# Mutating a nanobody against a Trichomonas vaginalis thioredoxin family protein

The surface covered by this nanobody (VHH) consists mainly of one face of a helix and the loop preceding it, near the N-terminus of a thioredoxin family protein from Trichomonas vaginalis. Nonpolar side chains lie there among glutamates, glutamines and lysines.

Target sequence: MKEDPAVKTFKGTFEELKALVQQSHKLFVVDFFANWAIPSKRLLPHLSEIAKEHPDVEVIRIDIDKNEDISDHYQIVSVPHIKLLKSVTNNDFMEVAFVNGCQPDAIRSKIAQFN

Starting nanobody: QVQLVESGGGLVQAGGSLRLSCTASGRTSSSLYIAWFRQAPGKERDRVSAILWSIGSTWYHDSVKGRFTISRDNAKNTVYLQMNSLKPEDTAVYYCAARDLRDLFSDDDNYYWGQGTQVTVSS

A model of the two together, with the target as the first chain:
Amino acid sequence: MKEDPAVKTFKGTFEELKALVQQSHKLFVVDFFANWAIPSKRLLPHLSEIAKEHPDVEVIRIDIDKNEDISDHYQIVSVPHIKLLKSVTNNDFMEVAFVNGCQPDAIRSKIAQFN
Amino acid sequence: QVQLVESGGGLVQAGGSLRLSCTASGRTSSSLYIAWFRQAPGKERDRVSAILWSIGSTWYHDSVKGRFTISRDNAKNTVYLQMNSLKPEDTAVYYCAARDLRDLFSDDDNYYWGQGTQVTVSS
Repeated sequence: MKEDPAVKTFKGTFEELKALVQQSHKLFVVDFFANWAIPSKRLLPHLSEIAKEHPDVEVIRIDIDKNEDISDHYQIVSVPHIKLLKSVTNNDFMEVAFVNGCQPDAIRSKIAQFN
Repeated sequence: QVQLVESGGGLVQAGGSLRLSCTASGRTSSSLYIAWFRQAPGKERDRVSAILWSIGSTWYHDSVKGRFTISRDNAKNTVYLQMNSLKPEDTAVYYCAARDLRDLFSDDDNYYWGQGTQVTVSS
């Protein structure tokens, strides 16, 4: 799966993801993906469109095969799995929503609800 | 390039306290994530605590929570680790490390490392 300039792949730890979300103060749309999964490949161009539609939102991807720290933390069992993350006041962040599978319009709906 | 200089290590009896300092110089940014790691002989290097430079958010490993406090002094470009109620198992070389959060999308390890400072806690 090729890197998309609008949707970058996160390479840090869970603690670093938390720090990134807290610093940005943006809604994060996080696509947990695998290179072997056709639905993940189908979702990527839609995520690119969504990122361009919402420059106030950060759209990133996490490869579940290369990031066991984060995928184990969230117990990711199927891909694509999309989490929406937002900072909270107590030096933490929270998952405000999720979407299972290649469902671009569901992702757009969750962004509208929680952005 | 970011350069990090640690200080404040030493020998202390169990129950005592030490304050480590990490002063950053060179090319710094508001996106810095500063962490303290420690490595005991024969062990892997472990993250102990971290602070996000821009907003001061902190993280602590469970083994030090309630005993260690990380803080920053923006005017001095310095991060502190106040270590209280020290135990012999806290004995290690403590490393200050920095990573620019904008680099979290690279395959390369982008931590800048200090030289390390020895902390020894006698029983």

Residues are numbered sequentially along each chain, rather than by an antibody convention. The structures and binding effects described here were all computed, and none was measured.

In the starting model, Leu101, Leu104 and Phe105 of the binder's CDR3 covered a patch that included target Phe10, Ala19 and Leu20. Binder Arg47 and Arg99 formed salt bridges with target Glu16, and binder Asp107 with target Lys11. CDR1 and CDR2 lay along the helix. Each mutant was made from, and compared with, the best design up to that point, called the template.

## Leu104Lys

Leu104Lys was predicted to weaken binding greatly. In CDR3, Leu104 had rested against target Phe10 and Glu16 while its backbone hydrogen-bonded to that of target Lys11. The mutant could not be placed reliably on the target. Although lysine might seem a good partner for Glu16, bringing a charge against an aromatic ring at a close-fitting site probably cost more than it offered.

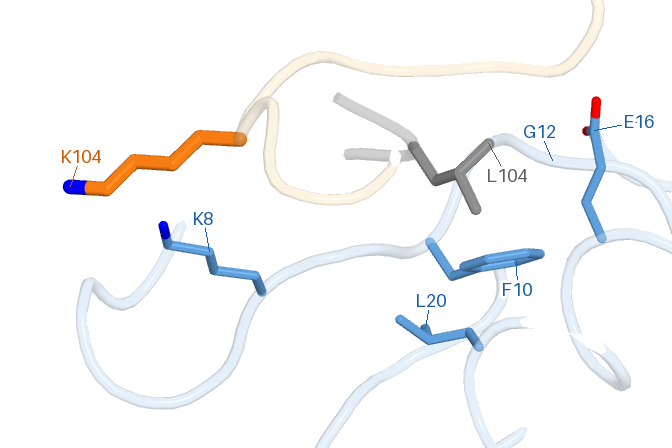
Leu104Lys laid onto the template's pose near target Phe10, Gly12 and Glu16, with the old side chain gray, the new one orange and target residues blue. Only one of the repeated predictions is pictured each time, with dashes for its possible hydrogen bonds; some don't hold up in repeat predictions, and the text doesn't count them.

## Tyr111Ser

Predicted binding was improved by Tyr111Ser, and this mutant became the template. The CDR3 tyrosine had hydrogen-bonded to target Glu16, whereas serine made no lasting contact. Elsewhere, binder Ser57 gained a hydrogen bond to target Gln22. Removing the ring may have let the binder settle differently, suggesting that a hydrogen bond need not be worth the bulk that carries it.

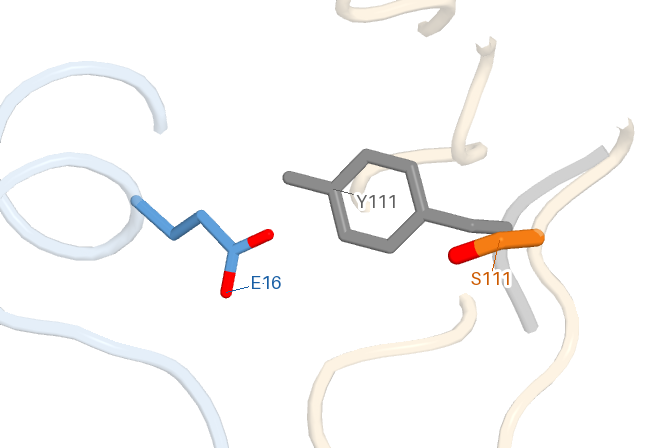
Tyr111Ser shown with target Glu16.

## Leu101Trp

The calculation disfavored Leu101Trp. Leu101 of CDR3 had lain against Ala19 and Leu20 on the target helix, and with tryptophan no dependable pose emerged. The broad, rigid indole was presumably a poor fit for a surface that accommodated leucine.

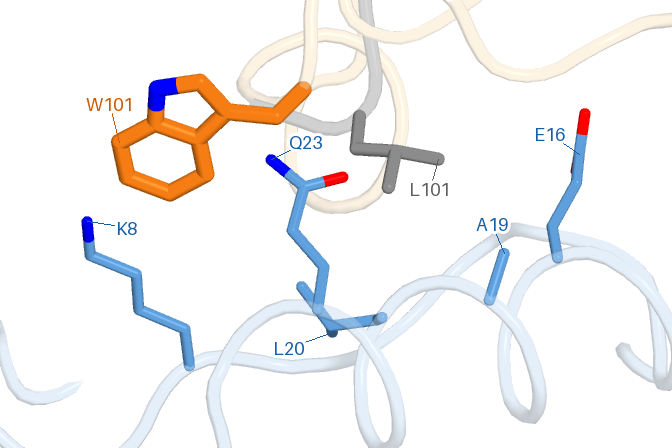
Leu101Trp beside target Glu16, Ala19, Leu20 and Gln23.

## Leu104Tyr

With Leu104Tyr, predicted binding was sharply reduced. The model no longer defined a clear complex in which to judge the former contacts with target Phe10, Glu16 and Lys11. A residue held against the target by its own backbone has little freedom to retreat, so the larger ring may have been hard to accommodate.

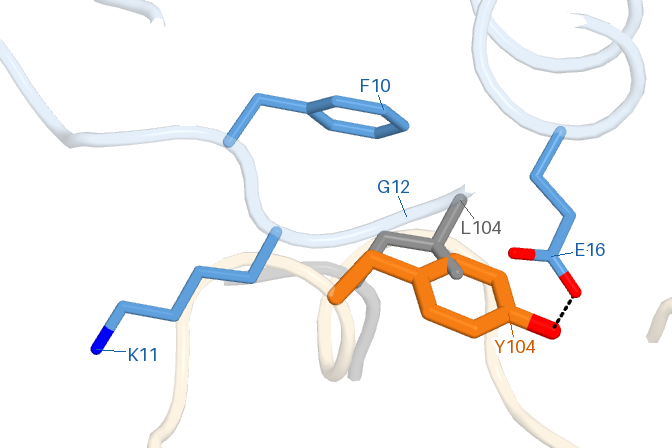
Leu104Tyr near target Phe10, Lys11, Gly12 and Glu16.

## Leu52Val/Leu104Trp

The double mutant Leu52Val/Leu104Trp was strongly disfavored by the calculation. Leu52 in CDR2 had contacted target Ala19 and Gln23, and Leu104 had sat beside target Phe10; the mutant's position was uncertain. Crowding by tryptophan would agree with the tyrosine result, but the two mutations were not separated.

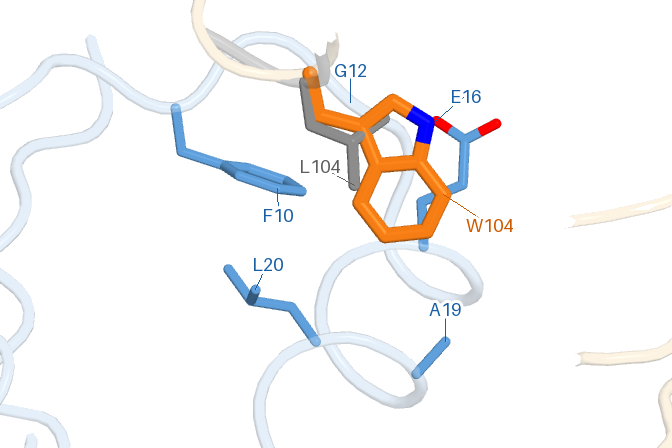
The Leu104Trp mutation with target Phe10, Gly12, Glu16, Ala19 and Leu20.

## Ser106Asp

Ser106Asp left predicted binding essentially unchanged, and the template was retained. Both serine and aspartate at this CDR3 position only grazed target Lys11. An opposite charge nearby evidently offered little, perhaps because the site was exposed to water and binder Asp107 already paired with that lysine.

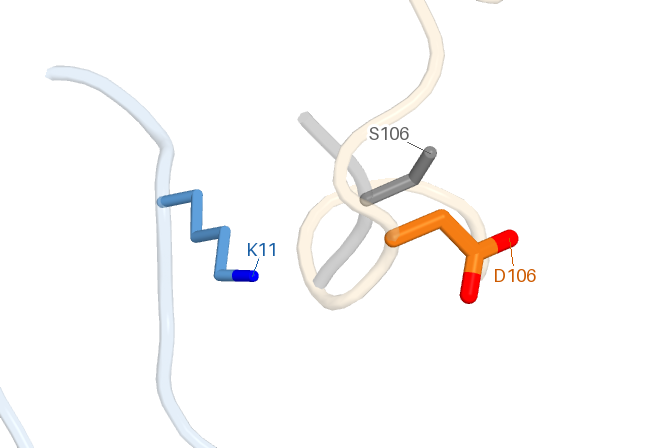
Ser106Asp beside target Lys11.

## Phe105Thr

A large loss of predicted binding followed Phe105Thr. The CDR3 phenylalanine had reached across target Lys8, Thr9, Phe10, Leu20 and Ile60, touching loop, helix and strand together. Threonine gave no trustworthy pose, probably because a short, partly polar side chain could not cover this area.

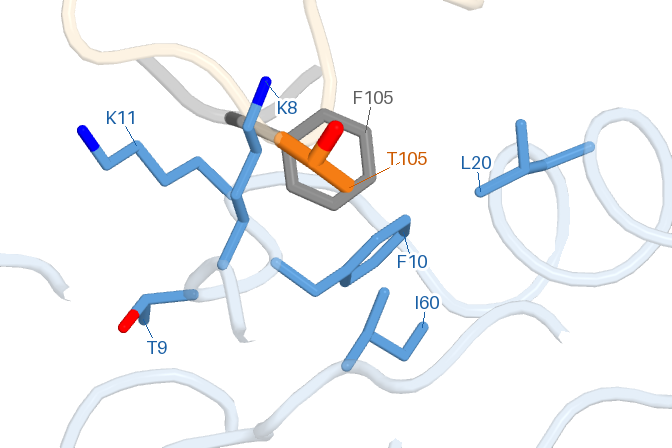
Phe105Thr among target Lys8, Thr9, Phe10, Leu20 and Ile60.

## Leu101Met

Leu101Met was predicted to weaken binding. Methionine kept leucine's contacts with target Ala19 and Leu20, so the contacts alone did not explain the loss. Its unbranched chain may have fitted less snugly, or given up more freedom on binding.

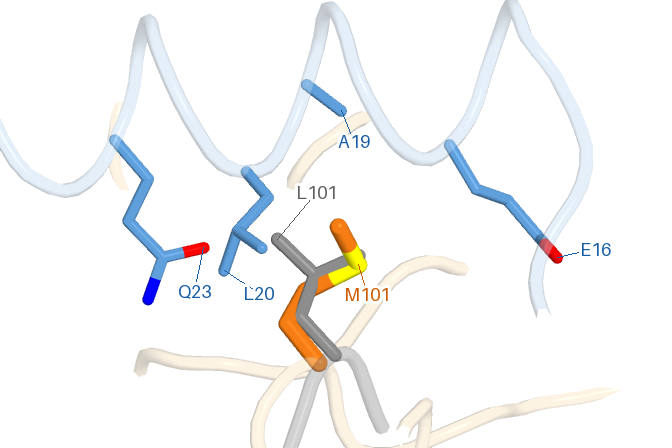
Leu101Met near target Glu16, Ala19, Leu20 and Gln23.

## Leu52Ser

The calculation favored Leu52Ser, which joined Tyr111Ser in the template. Where the CDR2 leucine had pressed against target Ala19 and Gln23, serine merely brushed Ala19, and binder Ser54 also lost its packing against Gln23. In exchange, binder Leu101 reached target Glu16 and binder Leu104 reached target Gly12. Less bulk in CDR2 may have allowed CDR3 to seat more closely.

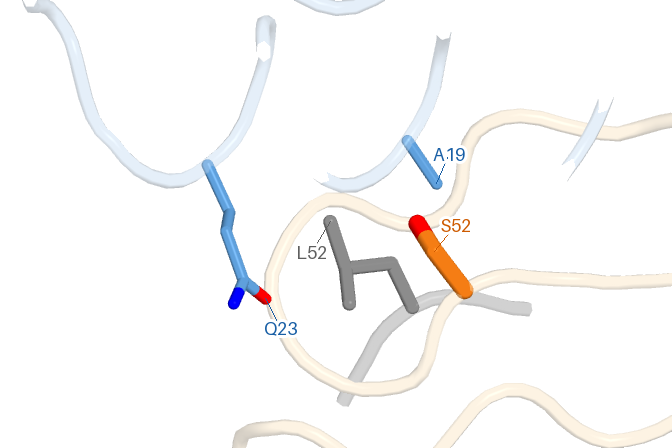
Leu52Ser with target Ala19 and Gln23.

## Tyr33His/Phe105Leu

Predicted binding fell steeply with Tyr33His/Phe105Leu. Tyr33 in CDR1 had covered target Glu15, Glu16 and Ala19, while Phe105 had spanned the patch around target Phe10. With both side chains made smaller, no reliable arrangement was found. Either mutation, or both, could have been responsible.

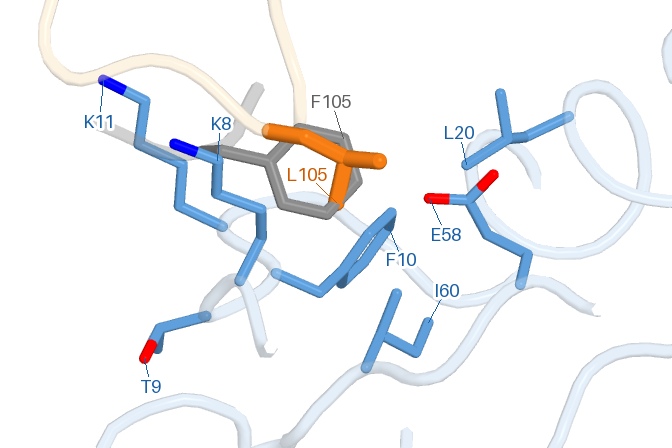
The Phe105Leu mutation near target Lys8, Phe10, Leu20 and Ile60.

## Phe105Val

Phe105Val was predicted to weaken binding severely. Valine retained contact with target Lys8 but no longer reached Thr9, Phe10, Leu20 or Ile60. Binder Ser31 lost its hydrogen bond to target Gln23, binder Leu104 its contact with Gly12, and binder Asp107 its salt bridge with Lys11. A new hydrogen bond from binder Arg99 to the Lys11 backbone did not compensate. Since nonpolar valine fared poorly, as threonine had, reach appeared to matter here as well as hydrophobicity.

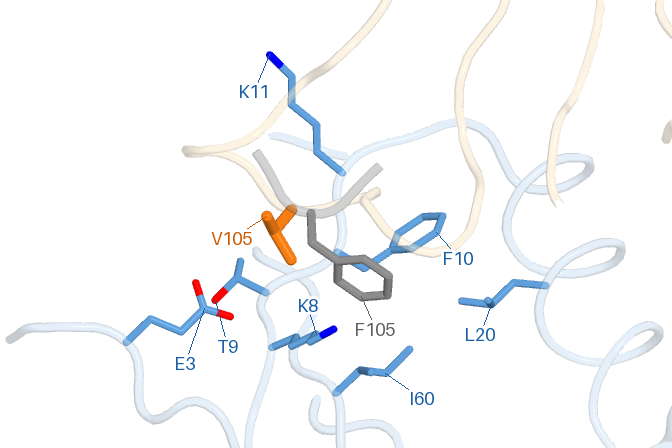
Phe105Val with target Lys8, Thr9, Phe10, Leu20 and Ile60.

## Ile55Gly/Ser111Tyr

The calculation weighed heavily against Ile55Gly/Ser111Tyr, and the resulting pose was unreliable. Glycine removed the CDR2 side chain that had leaned on target Gln22, while tyrosine restored the original bulk where Ser111 had stood clear of the target. Serine had been preferred at 111 earlier, so the loss could not be assigned to position 55 alone.

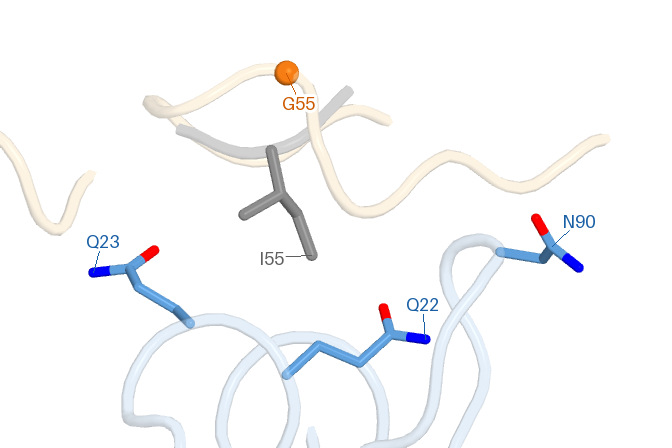
The Ile55Gly mutation near target Gln22, Gln23 and Asn90.

## Leu104Tyr/Ser106Asp

For Leu104Tyr/Ser106Asp, predicted binding was greatly reduced. Tyr104 only skimmed target Lys11, giving up leucine's backbone hydrogen bond and its contacts with Phe10, Gly12 and Glu16. Asp106 lightly touched target Thr9 and Lys11. Binder Arg47 gained a salt bridge to target Glu16, but binder Ser31 lost its bond to Gln23. The single mutants, made on an earlier template, pointed to tyrosine as the likely cause.

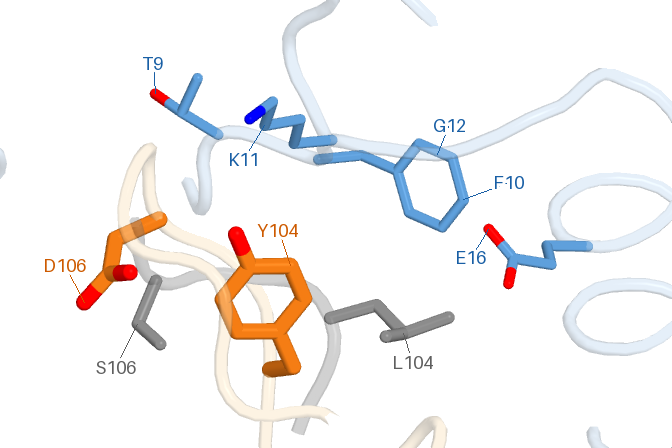
Leu104Tyr/Ser106Asp beside target Thr9, Phe10, Lys11, Gly12 and Glu16.

## Ser31Gly

Ser31Gly was strongly disfavored by the calculation. The CDR1 serine had hydrogen-bonded to target Gln23, which glycine hardly touched, and binder Leu104 lost contact with target Gly12. This small polar residue may have steadied the whole pose, although the added flexibility of glycine could also have contributed.

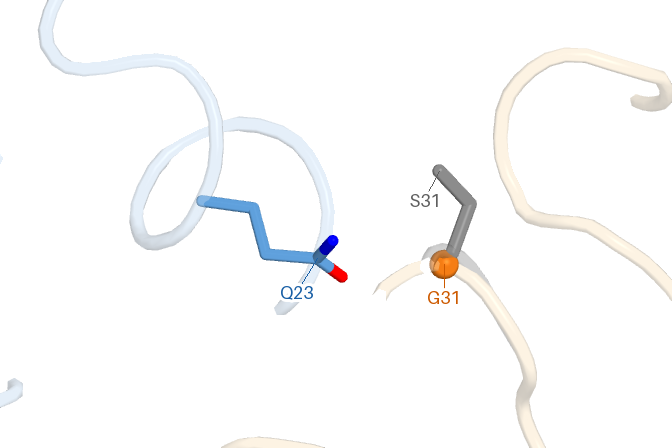
Ser31Gly with target Gln23.

## Ile34Val/Asp109Pro

Ile34Val/Asp109Pro was predicted to strengthen binding, and both mutations were carried into the template. Neither position 34 in CDR1 nor position 109 in CDR3 made persistent contact with the target, before or after. However, binder Phe105 and Ser106 gained backbone hydrogen bonds to target Lys11. Proline may have stiffened CDR3 in a useful shape, or valine may have adjusted the binder's internal packing; their contributions were not separated.

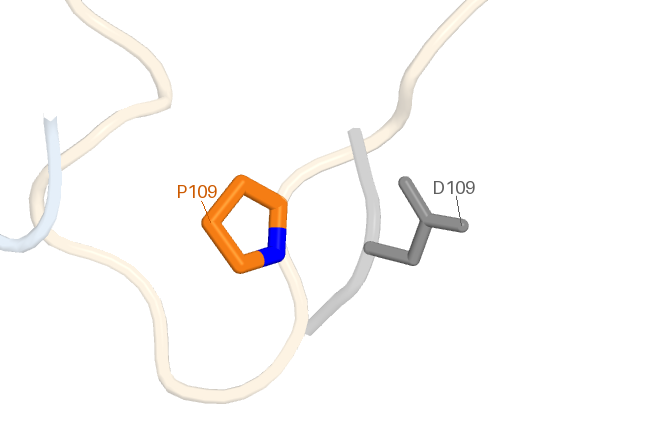
The Asp109Pro mutation, with the old binder laid onto the new pose and no target residue close enough to be drawn.

## Leu101Ile

Predicted binding was reduced by Leu101Ile. Isoleucine touched the same target residues as leucine: Glu16, Ala19 and Leu20. The difference presumably lay in finer geometry, since isoleucine branches closer to the backbone and distributes the same volume differently.

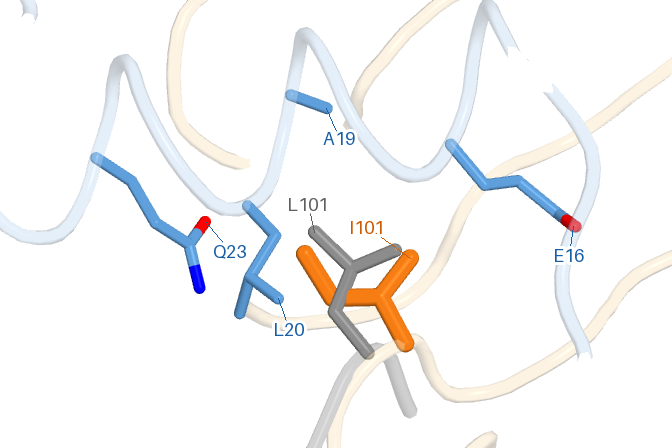
Leu101Ile against target Glu16, Ala19 and Leu20, with Gln23 also shown.

## Leu101Ser

Leu101Ser caused a large drop in predicted binding. In place of leucine's contacts with target Glu16, Ala19 and Leu20, the model offered no well-defined complex. Serine probably left the nonpolar helix face uncovered, a greater penalty than the imperfect fit of the larger replacements.

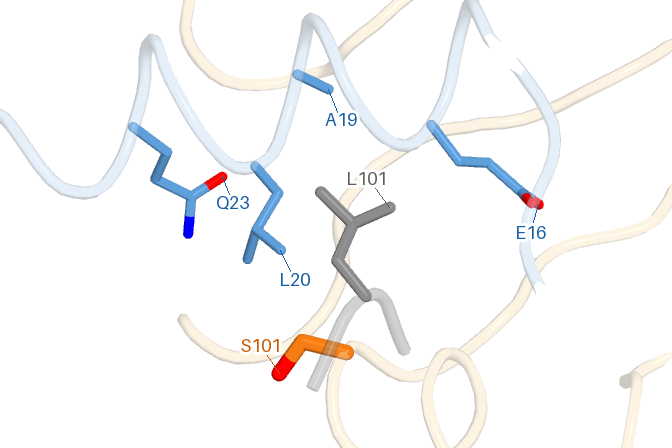
Leu101Ser near target Glu16, Ala19, Leu20 and Gln23.

## Leu104Val

Even the conservative Leu104Val was predicted to weaken binding greatly. Valine preserved the contacts with target Phe10, Gly12 and Glu16 and the backbone bond to Lys11. Yet binder Phe105 and Ser106 lost their backbone hydrogen bonds to Lys11, and binder Ser31 its bond to Gln23. With smaller, larger and charged replacements all disfavored, leucine's particular shape seemed to position the surrounding interface.

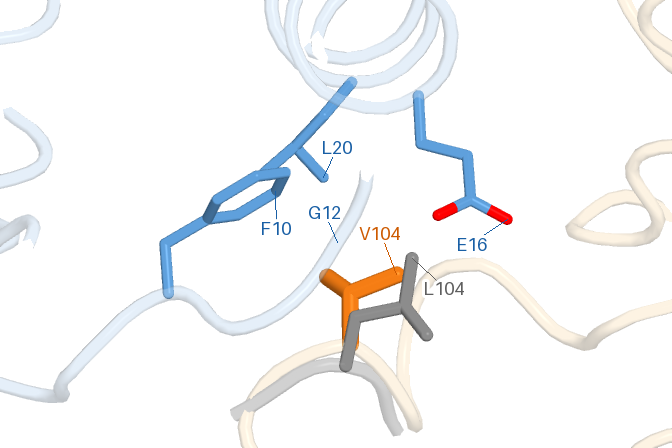
Leu104Val with target Phe10, Gly12, Glu16 and Leu20.

## Ser30Asp/Leu101Ile

The calculation disfavored Ser30Asp/Leu101Ile. Asp30 in CDR1, like serine before it, had only marginal contact with target Gln23, and Ile101 again met target Glu16, Ala19 and Leu20. Leu101Ile alone had produced a comparable loss, so there was no sign that aspartate rescued it.

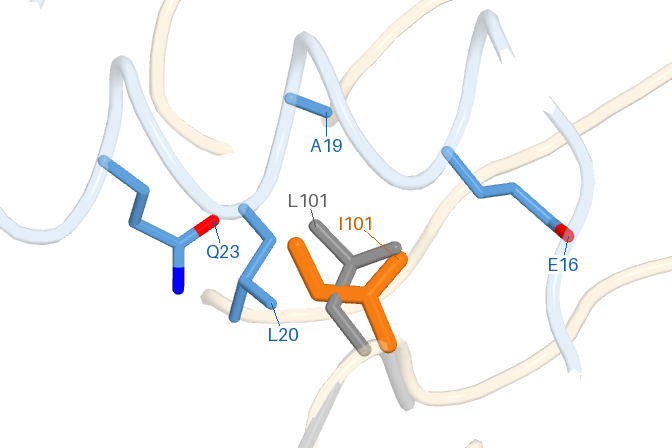
The Leu101Ile mutation of the double mutant, near target Glu16, Ala19, Leu20 and Gln23.

## The resulting design

The best design was Ile34Val/Leu52Ser/Asp109Pro/Tyr111Ser. Its predicted binding was much improved over the starting nanobody, although confidence in the modelled interface was only moderate.

Final nanobody: QVQLVESGGGLVQAGGSLRLSCTASGRTSSSLYVAWFRQAPGKERDRVSAISWSIGSTWYHDSVKGRFTISRDNAKNTVYLQMNSLKPEDTAVYYCAARDLRDLFSDDPNSYWGQGTQVTVSS

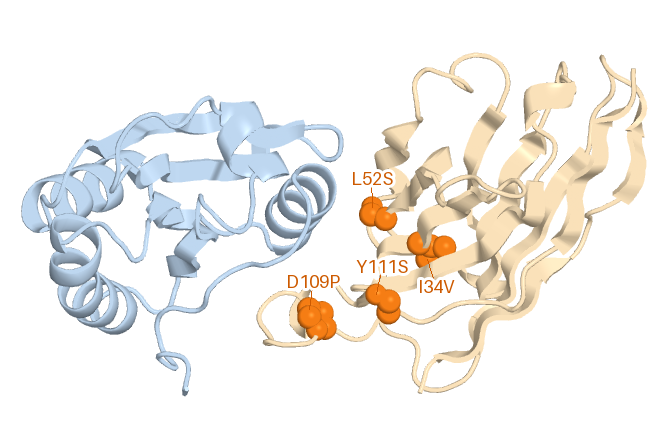
The final complex, with the target pale blue, the binder pale orange and the side chains that differ from the start as orange spheres.

## What the target asks of a binder

The predictions favored a precisely shaped nonpolar center in CDR3. Binder position 105 called for the reach of phenylalanine across target Phe10, Leu20 and Ile60. Position 104 preferred leucine beside target Phe10 and Gly12, with its backbone bonded to Lys11, and position 101 preferred leucine against Ala19 and Leu20. Every replacement tried at these positions was disfavored, including ones of similar chemistry.

Around this center, the calculation favored keeping binder Ser31 hydrogen-bonded to target Gln23. The final model also paired binder Arg99 with target Glu16 and Asp107 with Lys11, set Tyr33, Ile55 and Trp59 along the helix, and bonded Ser54 and Ser57 to its glutamines, though none of these was tested alone.

The predicted gains came from outside the center: serine in place of bulkier residues at 52 and 111, and the Val34/Pro109 pair, which accompanied additional backbone bonding to target Lys11. The predictions therefore favored adjusting the surroundings of the central residues, while avoiding large rings at 101 and 104, lysine at 104, short side chains at any of the central positions, and glycine at 31.